Designing a small protein against an AraC effector-binding domain

A tryptophan in a loop of the target lies among several residues of the starting binder, meeting some through their side chains and some through backbone hydrogen bonds. The target is an AraC effector-binding domain-containing protein from Bacillaceae, possibly just one domain of it, and the binder is a 68-residue miniprotein. All structures and effects described here come from computation, with no experiment behind them.

Target sequence: MKMNQVEILERDELKLVGFSVNDSLNHIMNNRTVGKLREELFDRKYEVANRKGEGIYLIQIYPDCQWTPDVPYTHIVAAEVTSYGDLPKGMIKHSVPAGRFAKFVHKGPESEIGDTYDVINEYSLRKFDIEYWKDIYALESPNSQIEIYIPVKQDKNRT

Starting binder: KIDALLYYFARKYLKEKGFKDSKEVREKALEMLENPELKKKIEKYLEEKKKEYGPNFYQKFPIPRLLQ

The predicted pose of the binder on its target:
């Protein structure tokens, strides 16, 4: 079996500048950790040298060990750049290597995105995923779209 | 306030009861967690699932993506 349409594509290296935090699912749910970071990045996007495009990326990097709701994992909220320059205070750089990805699109409010992830999780358990937000202040619109990219290589079998 | 696993399993509980609309399931899940008696029902459901899966519980349920 497979999903209705799982688009596979090659992506070039993704160069990112922004914020990184290690935080748990429970803590994020109750403190808006990632939401606050993306708002800060949006307000400071003019500080990011060589910024490419208007959108904001989320990289979620899952732990190698068994997770629990209180185990922190890595969240990177960042803007794409064409090349790395001087980093603004408090920001880091992160690169996603070029490679093959499966693309999913969540259509509708971000508050419903867990339903899309239920489908993705049946397709792949992965070390990381990528979300792309075109406009962080429009994510609850019924017309909102969040692009989600899943590495395809070794993740075809459950890890 | 909101326990992420309770929210996730409240949604699954409602889907098992035949609710199919994703928006309705999310809204009803939040309502259940705000009501102490209904919240206890979800807590019991979660504990039953933990017992069912034993030491494999967290391997079976990947980290859910919820509001952040």
């Amino acid at each position: 079996m497979k999903m209705n349409q799982v688009e596979i594509l090659e992506r070039d290296e993704l160069k990112l500048v922004g914020f990184s935090v290690n935080d748990s699912l429970n803590h994020i749910m109750n403190n808006r950790t990632v939401g606050k970071l993306r708002e800060e990045l949006f307000d400071r996007k003019y500080e990011v040298a060589n910024r490419k495009g208007e959108g904001i990326y989320l990289i979620q990097i899952y732990p190698d060990c068994q997770w629990t709701p209180d185990v922190p994992y890595t969240h990177i909220v960042a803007a794409e750049v064409t090349s790395y320059g001087d980093l603004p205070k408090g920001m880091i750089k992160h690169s996603v290597p070029a490679g093959r990805f499966a693309k999913f699109v969540h259509k509708g409010p971000e508050s419903e995105i867990g339903d899309t992830y239920d489908v993705i999780n049946e397709y792949s358990l992965r070390k990381f995923d990528i979300e792309y937000w075109k406009d962080i202040y429009a994510l609850e619109s019924p017309n909102s779209q969040i692009e989600i990219y899943i590495p395809v290589k070794q993740d075809k079998n459950r890890t | 306030k909101i326990d992420a696993l309770l929210y996730y399993f409240a949604r699954k509980y409602l889907k098992e009861k035949g609710f199919k609309d994703s928006k309705e399931v999310r809204e009803k899940a939040l309502e259940m967690l705000e009501n102490p008696e209904l919240k206890k029902k979800i807590e019991k459901y979660l504990e039953e699932k933990k017992k069912e899966y034993g030491p494999n519980f967290y391997q079976k349920f990947p980290i859910p993506r919820l509001l952040q």

That tryptophan is the target's Trp67. The binder's C-terminal loop runs past it toward the target's Glu110 and Glu131, while the binder's N-terminal end rests against the target's Leu25, Asn26, Met29 and Asn30. Each trial mutates the working design, the best binder so far, and is compared with it.

The first trial combines Phe61Tyr and Arg65Lys. Phe61 hydrogen-bonds through its backbone to the target's Trp67, and Arg65 lies along the target's Ile113 and Tyr117, forming salt bridges with Glu110 and Glu131. The pair is expected to hurt. The binder shifts, Tyr61 loses the backbone bond, and Lys65 keeps only the Glu131 bridge. Lysine may be unable to span both acids as arginine's broad guanidinium group does, though either mutation could be responsible.

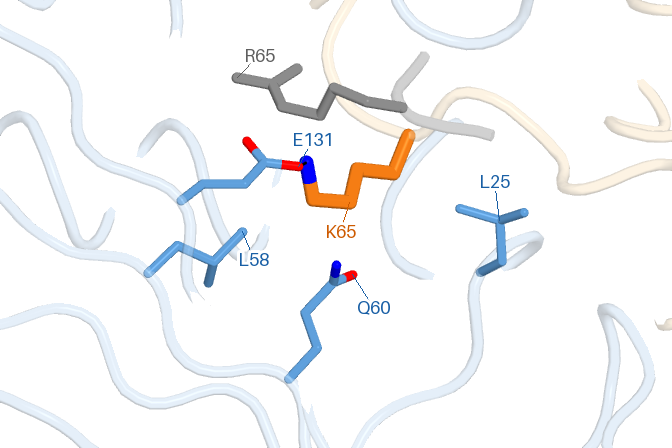
Arg65Lys near the target's Gln60 and Glu131, with the old binder laid onto the new pose, the old side chain gray, the new one orange and target residues blue. The close-ups each come from a single predicted structure, whose polar contacts are dashed; a bond that most other predictions lack is treated as absent in the text.

The second trial makes Ala4Arg and Arg11Gln in the first helix. Ala4 sits against the target's Leu25 and Met29, with a backbone hydrogen bond to Asn26, and Arg11 pairs with the target's Asp115. The design comes out far behind in the prediction. It has no reliably modelled placement, so new contacts cannot be read. Crowding at position 4, the lost charge at 11, or both could be the cause.

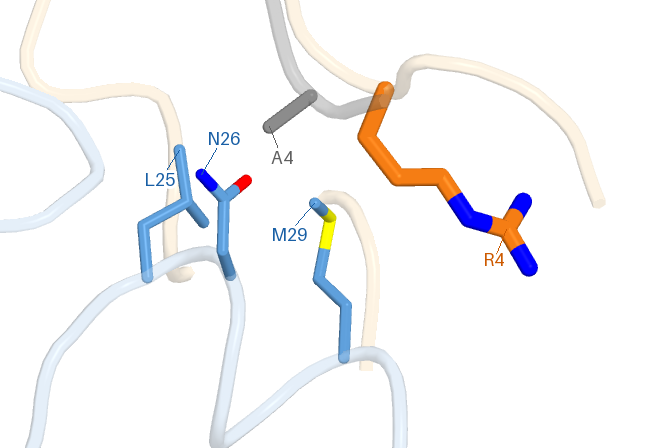
Ala4Arg beside the target's Leu25, Asn26 and Met29.

The third trial, Arg65Val, changes only the arginine that bridges the target's Glu110 and Glu131. The modelled interaction gets weaker. Val65 touches just the target's Gln60, and the binder's Phe61 and Pro64 lose their contacts with Trp67. A short, uncharged side chain cannot pair with the acids, and losing that anchor seems to loosen the neighboring loop.

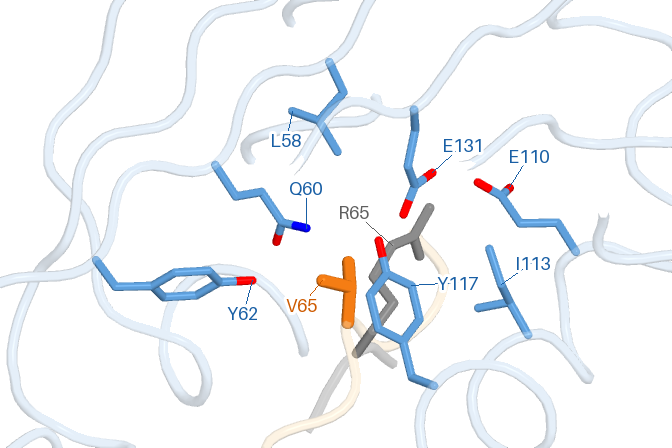
Arg65Val among the target's Gln60, Glu110, Ile113, Tyr117 and Glu131.

In the fourth trial, Leu5Ala shortens a side chain touching the target's Pro69, and Phe61Asp replaces a residue whose backbone bonds to the target's Trp67. This is a much poorer predicted binder, and its position on the target is too uncertain to interpret. Reduced hydrophobic contact and a new charge near the tryptophan are both plausible, untested explanations.

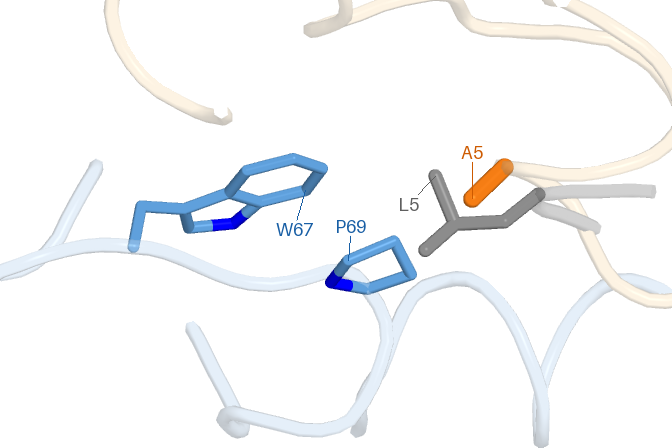
Leu5Ala near the target's Trp67 and Pro69.

The fifth trial pairs Tyr58Val with Pro64Tyr. Tyr58 covers the target's loop from Gln66 to Pro69, and Pro64 touches the target's Leu25 and Trp67. Together the mutations are expected to hurt. In a displaced pose, Val58 reaches only Trp67 and Thr68, while Tyr64 lies against the target's Glu110 and Ile113. Less coverage of the target loop may matter, as may losing a proline that stiffens the binder's backbone.

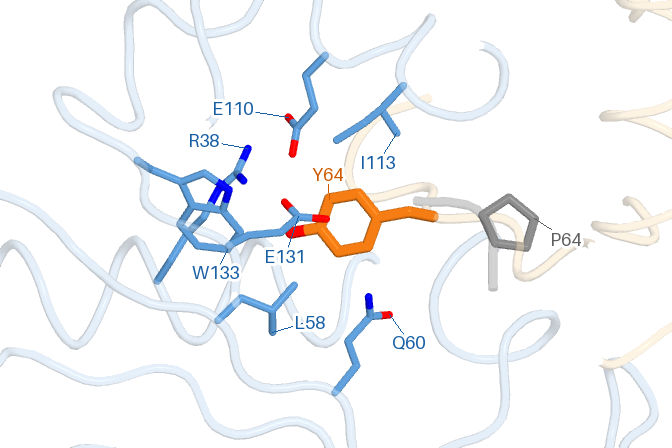
Pro64Tyr near the target's Glu110 and Ile113, with the old binder superimposed on the new pose.

The sixth trial makes Lys1Ser, at a residue touching the target's Asn30, and Tyr58Gln, at the ring covering the Trp67 loop. The prediction puts this design behind. Ser1 still touches Asn30. Gln58 hydrogen-bonds to the backbone of Trp67 but misses the target's Thr68 and Pro69, and the binder's Leu5 also leaves Pro69. The missing ring is the likelier cause, although it is not tested alone.

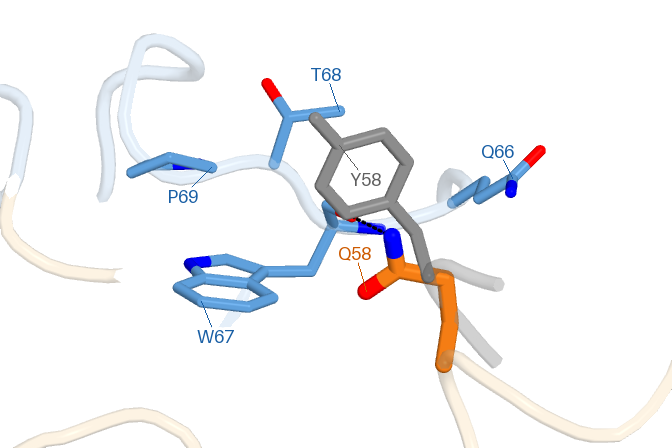
Tyr58Gln along the target's Gln66, Trp67, Thr68 and Pro69.

The seventh trial is Gln68Arg, at the binder's last residue, which touches the target's Val34 and shares a backbone hydrogen bond with it. The modelled interaction weakens. Arg68 forms salt bridges with the target's Glu110 and Glu131, but it also approaches the target's positive Arg38. The binder moves, losing Arg11's bridge to Asp115 and Phe61's bond to Trp67. A second arginine probably competes for acids that Arg65 already serves.

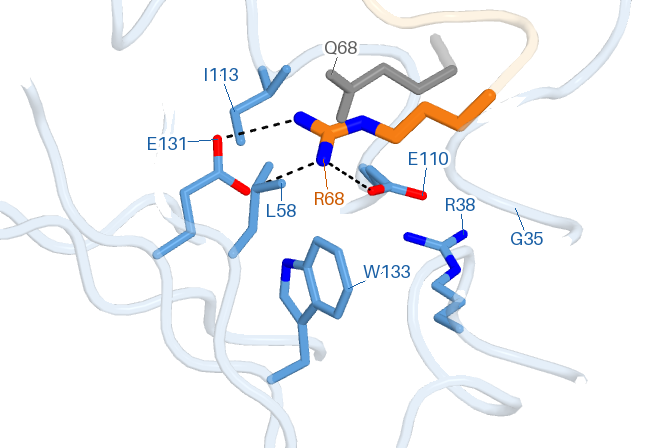
Gln68Arg near the target's Arg38, Glu110 and Glu131.

The eighth trial, Phe61Val, removes the ring from the residue whose backbone bonds to the target's Trp67. Predicted binding is essentially unchanged. Val61 only grazes Trp67, and the binder's Arg11 and Arg26 give up salt bridges while new hydrogen bonds form to the target's Ser111. The ring appears dispensable, but with no gain, Phe61 stays.

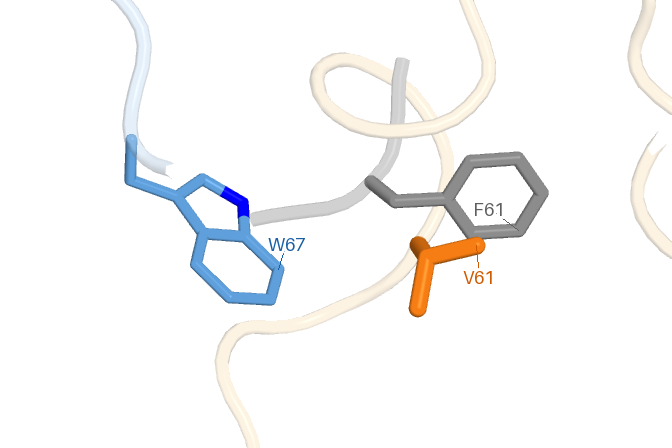
Phe61Val next to the target's Trp67.

The ninth trial combines Ile2Val and Arg65Tyr. Ile2 touches the target's Met29 and bonds through its backbone to Asn30, while Arg65 holds the two glutamates. The result is a poorer predicted binder. Val2 preserves its contacts, whereas Tyr65 retains only the target's Tyr117. As with valine, the lost salt bridges at position 65 are the likely cost, and bulk apparently does not replace them.

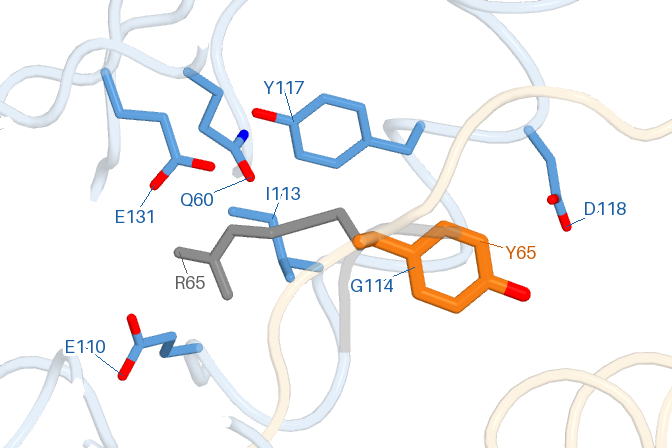
Arg65Tyr among the target's Glu110, Ile113, Tyr117 and Glu131.

The tenth trial is Leu67Asp, at a binder residue that leans on the target's Ser111. The modelled interaction gets much stronger, and this becomes the working design. Asp67 merely brushes the target's Ile28 and Met29, and the binder's Arg26 loses its salt bridge to Glu112. These contacts do not explain the gain. Perhaps a polar side chain suits a largely exposed position and lets the tail settle differently.

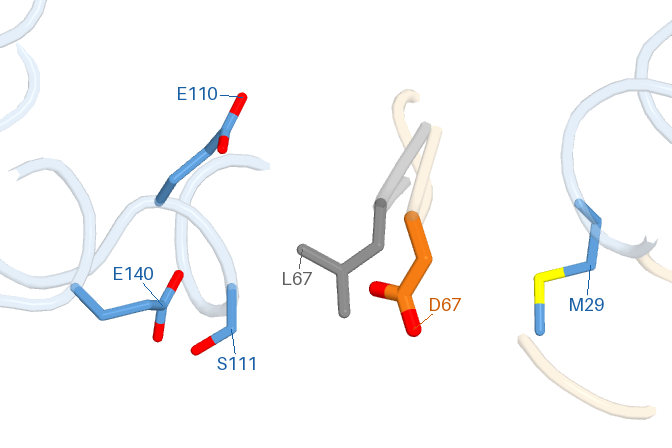
Leu67Asp with the target's Met29, Glu110 and Ser111.

The eleventh trial, Ile63Val, trims a side chain nestled among the target's Tyr62, Pro63, Trp67 and Tyr73. It makes no real difference to the prediction, so Ile63 remains. Valine loses Pro63 but keeps the aromatic neighbors, which suggests that either branched hydrophobic residue fits.

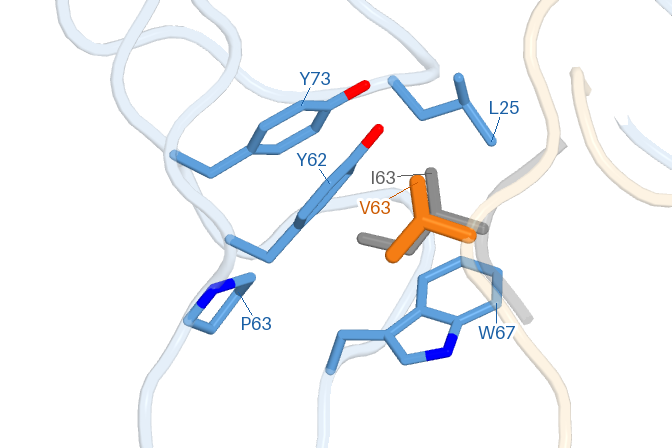
Ile63Val among the target's Tyr62, Pro63, Trp67 and Tyr73.

The twelfth trial is Gln68Tyr. In the working design, Gln68 touches the target's Ile28 and Val34 and makes backbone bonds with Thr33, Val34 and Gly35. The variant comes out level in the prediction and is not kept. Tyr68 extends to the target's Arg38, Leu58 and Trp133, but its backbone now bonds to Arg32 instead. Wider side-chain contact may simply offset the lost backbone pairing.

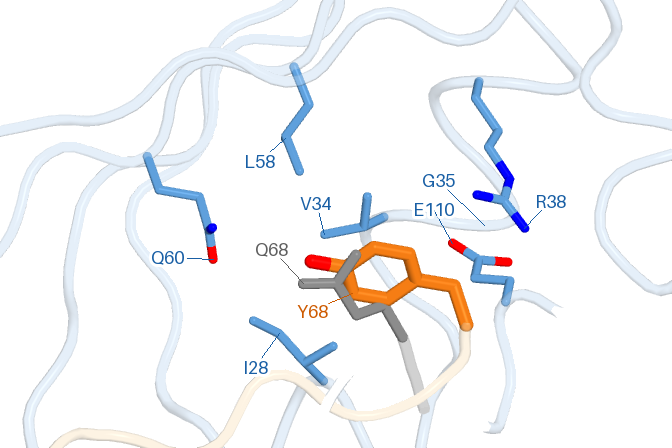
Gln68Tyr near the target's Ile28, Val34, Arg38 and Leu58.

The thirteenth trial makes Pro62Glu and Asp67Thr. Pro62 touches the target's Asn121, and Asp67 lightly contacts the target's Ile28 and Met29. This pair is expected to hurt considerably. Glu62 meets the target's Trp67 and makes a backbone bond to Asn121, Thr67 skims Met29, and Phe61 loses its bond to Trp67. A charge beside the tryptophan may be unfavorable, or removing Asp67 may undo the earlier gain.

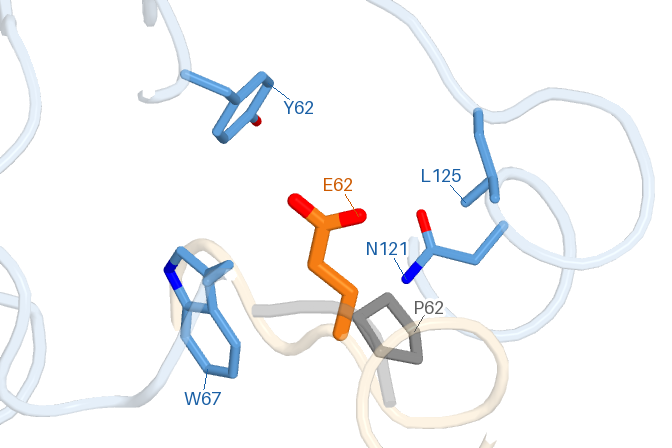
Pro62Glu near the target's Tyr62, Trp67, Asn121 and Leu125.

The fourteenth trial brings Tyr58Gly and Gln59Asn. Tyr58 lies over the target's Trp67, Thr68 and Pro69, and Gln59 touches the target's Gln66. The design falls behind in the prediction. Asn59 keeps its contact, but Gly58 hardly reaches Trp67. Valine, glutamine and glycine at 58 all shrink coverage of this loop, which points to a need for the ring, though each comes with another mutation.

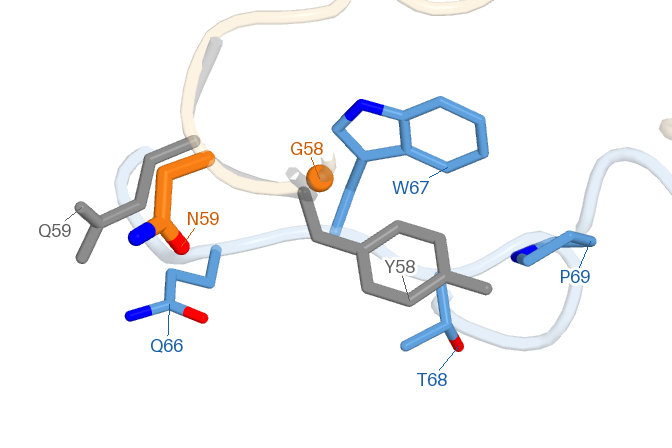
Tyr58Gly and Gln59Asn beside the target's Gln66, Trp67, Thr68 and Pro69.

The fifteenth trial combines Lys1Tyr, beside the target's Asn30, with Pro62Trp, beside the target's Asn121. This is a better predicted binder, and both mutations enter the working design. Tyr1 still touches only Asn30. The binder's Trp62 spreads across the target's Tyr62, Trp67, Asn121, Leu125 and Arg126, with a backbone bond to Asn121. Its large ring plausibly fills space that proline leaves empty, though this trial cannot apportion the credit.

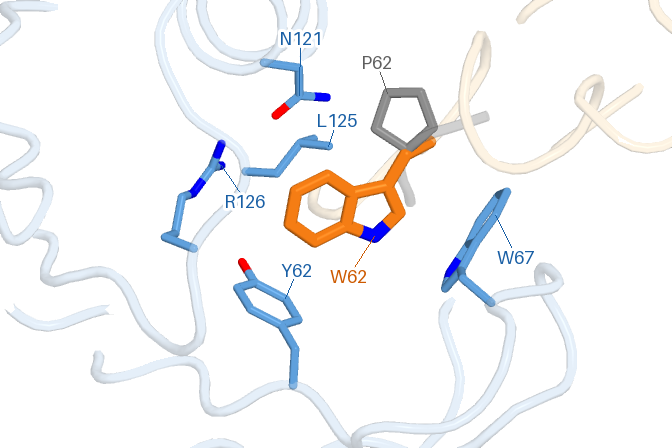
Pro62Trp among the target's Tyr62, Trp67, Asn121, Leu125 and Arg126.

The sixteenth trial, Trp62Gln, replaces the ring lying between the target's Tyr62, Trp67 and Leu125 while leaving Tyr1 in place. The modelled interaction gets weaker. Gln62 touches only the target's Asn121. This single change supports the inference that the tryptophan's broad, mostly nonpolar surface contributes in its own right.

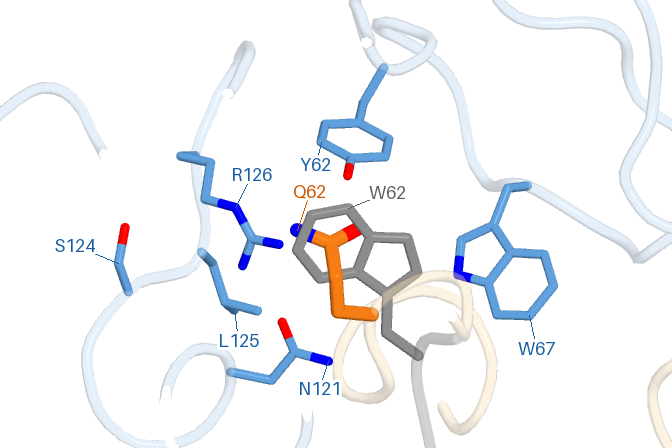
Trp62Gln near the target's Tyr62, Trp67, Asn121, Leu125 and Arg126.

The best design overall is therefore that of the fifteenth trial, carrying Lys1Tyr, Pro62Trp and Leu67Asp. It comes out far ahead of the start in the prediction, with a confidently modelled interface.

Final binder: YIDALLYYFARKYLKEKGFKDSKEVREKALEMLENPELKKKIEKYLEEKKKEYGPNFYQKFWIPRLDQ

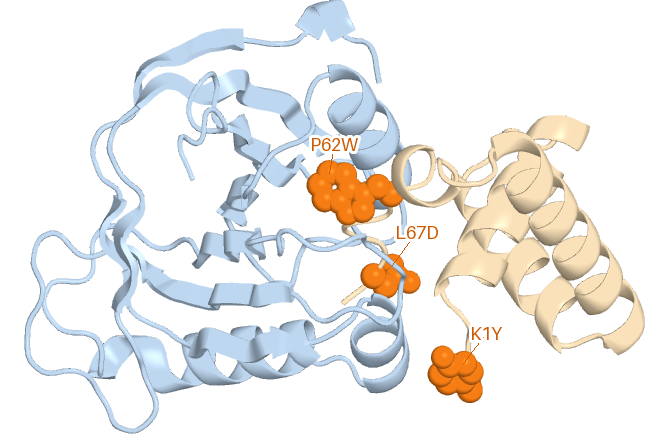
The final complex, with the target pale blue, the binder pale orange and the side chains that differ from the start shown as orange spheres.

The predictions favor a binder whose C-terminal loop surrounds the target's Trp67, with tyrosine at 58, tryptophan at 62 and a branched hydrophobic residue at 63. They also favor arginine at 65, reaching the target's Glu110 and Glu131, and aspartate over leucine at 67, for reasons that remain unclear. Position 61 tolerates valine, and position 68 tolerates tyrosine.

On weaker evidence from paired mutations, they favor keeping the binder's Ala4 and Leu5 against the target, Arg11 opposite the target's Asp115, and Pro64 in the loop. They disfavor smaller side chains at 58 and 62, lysine, valine or tyrosine at 65, and a second arginine at 68, where extra salt bridges appear to come at the expense of contacts elsewhere.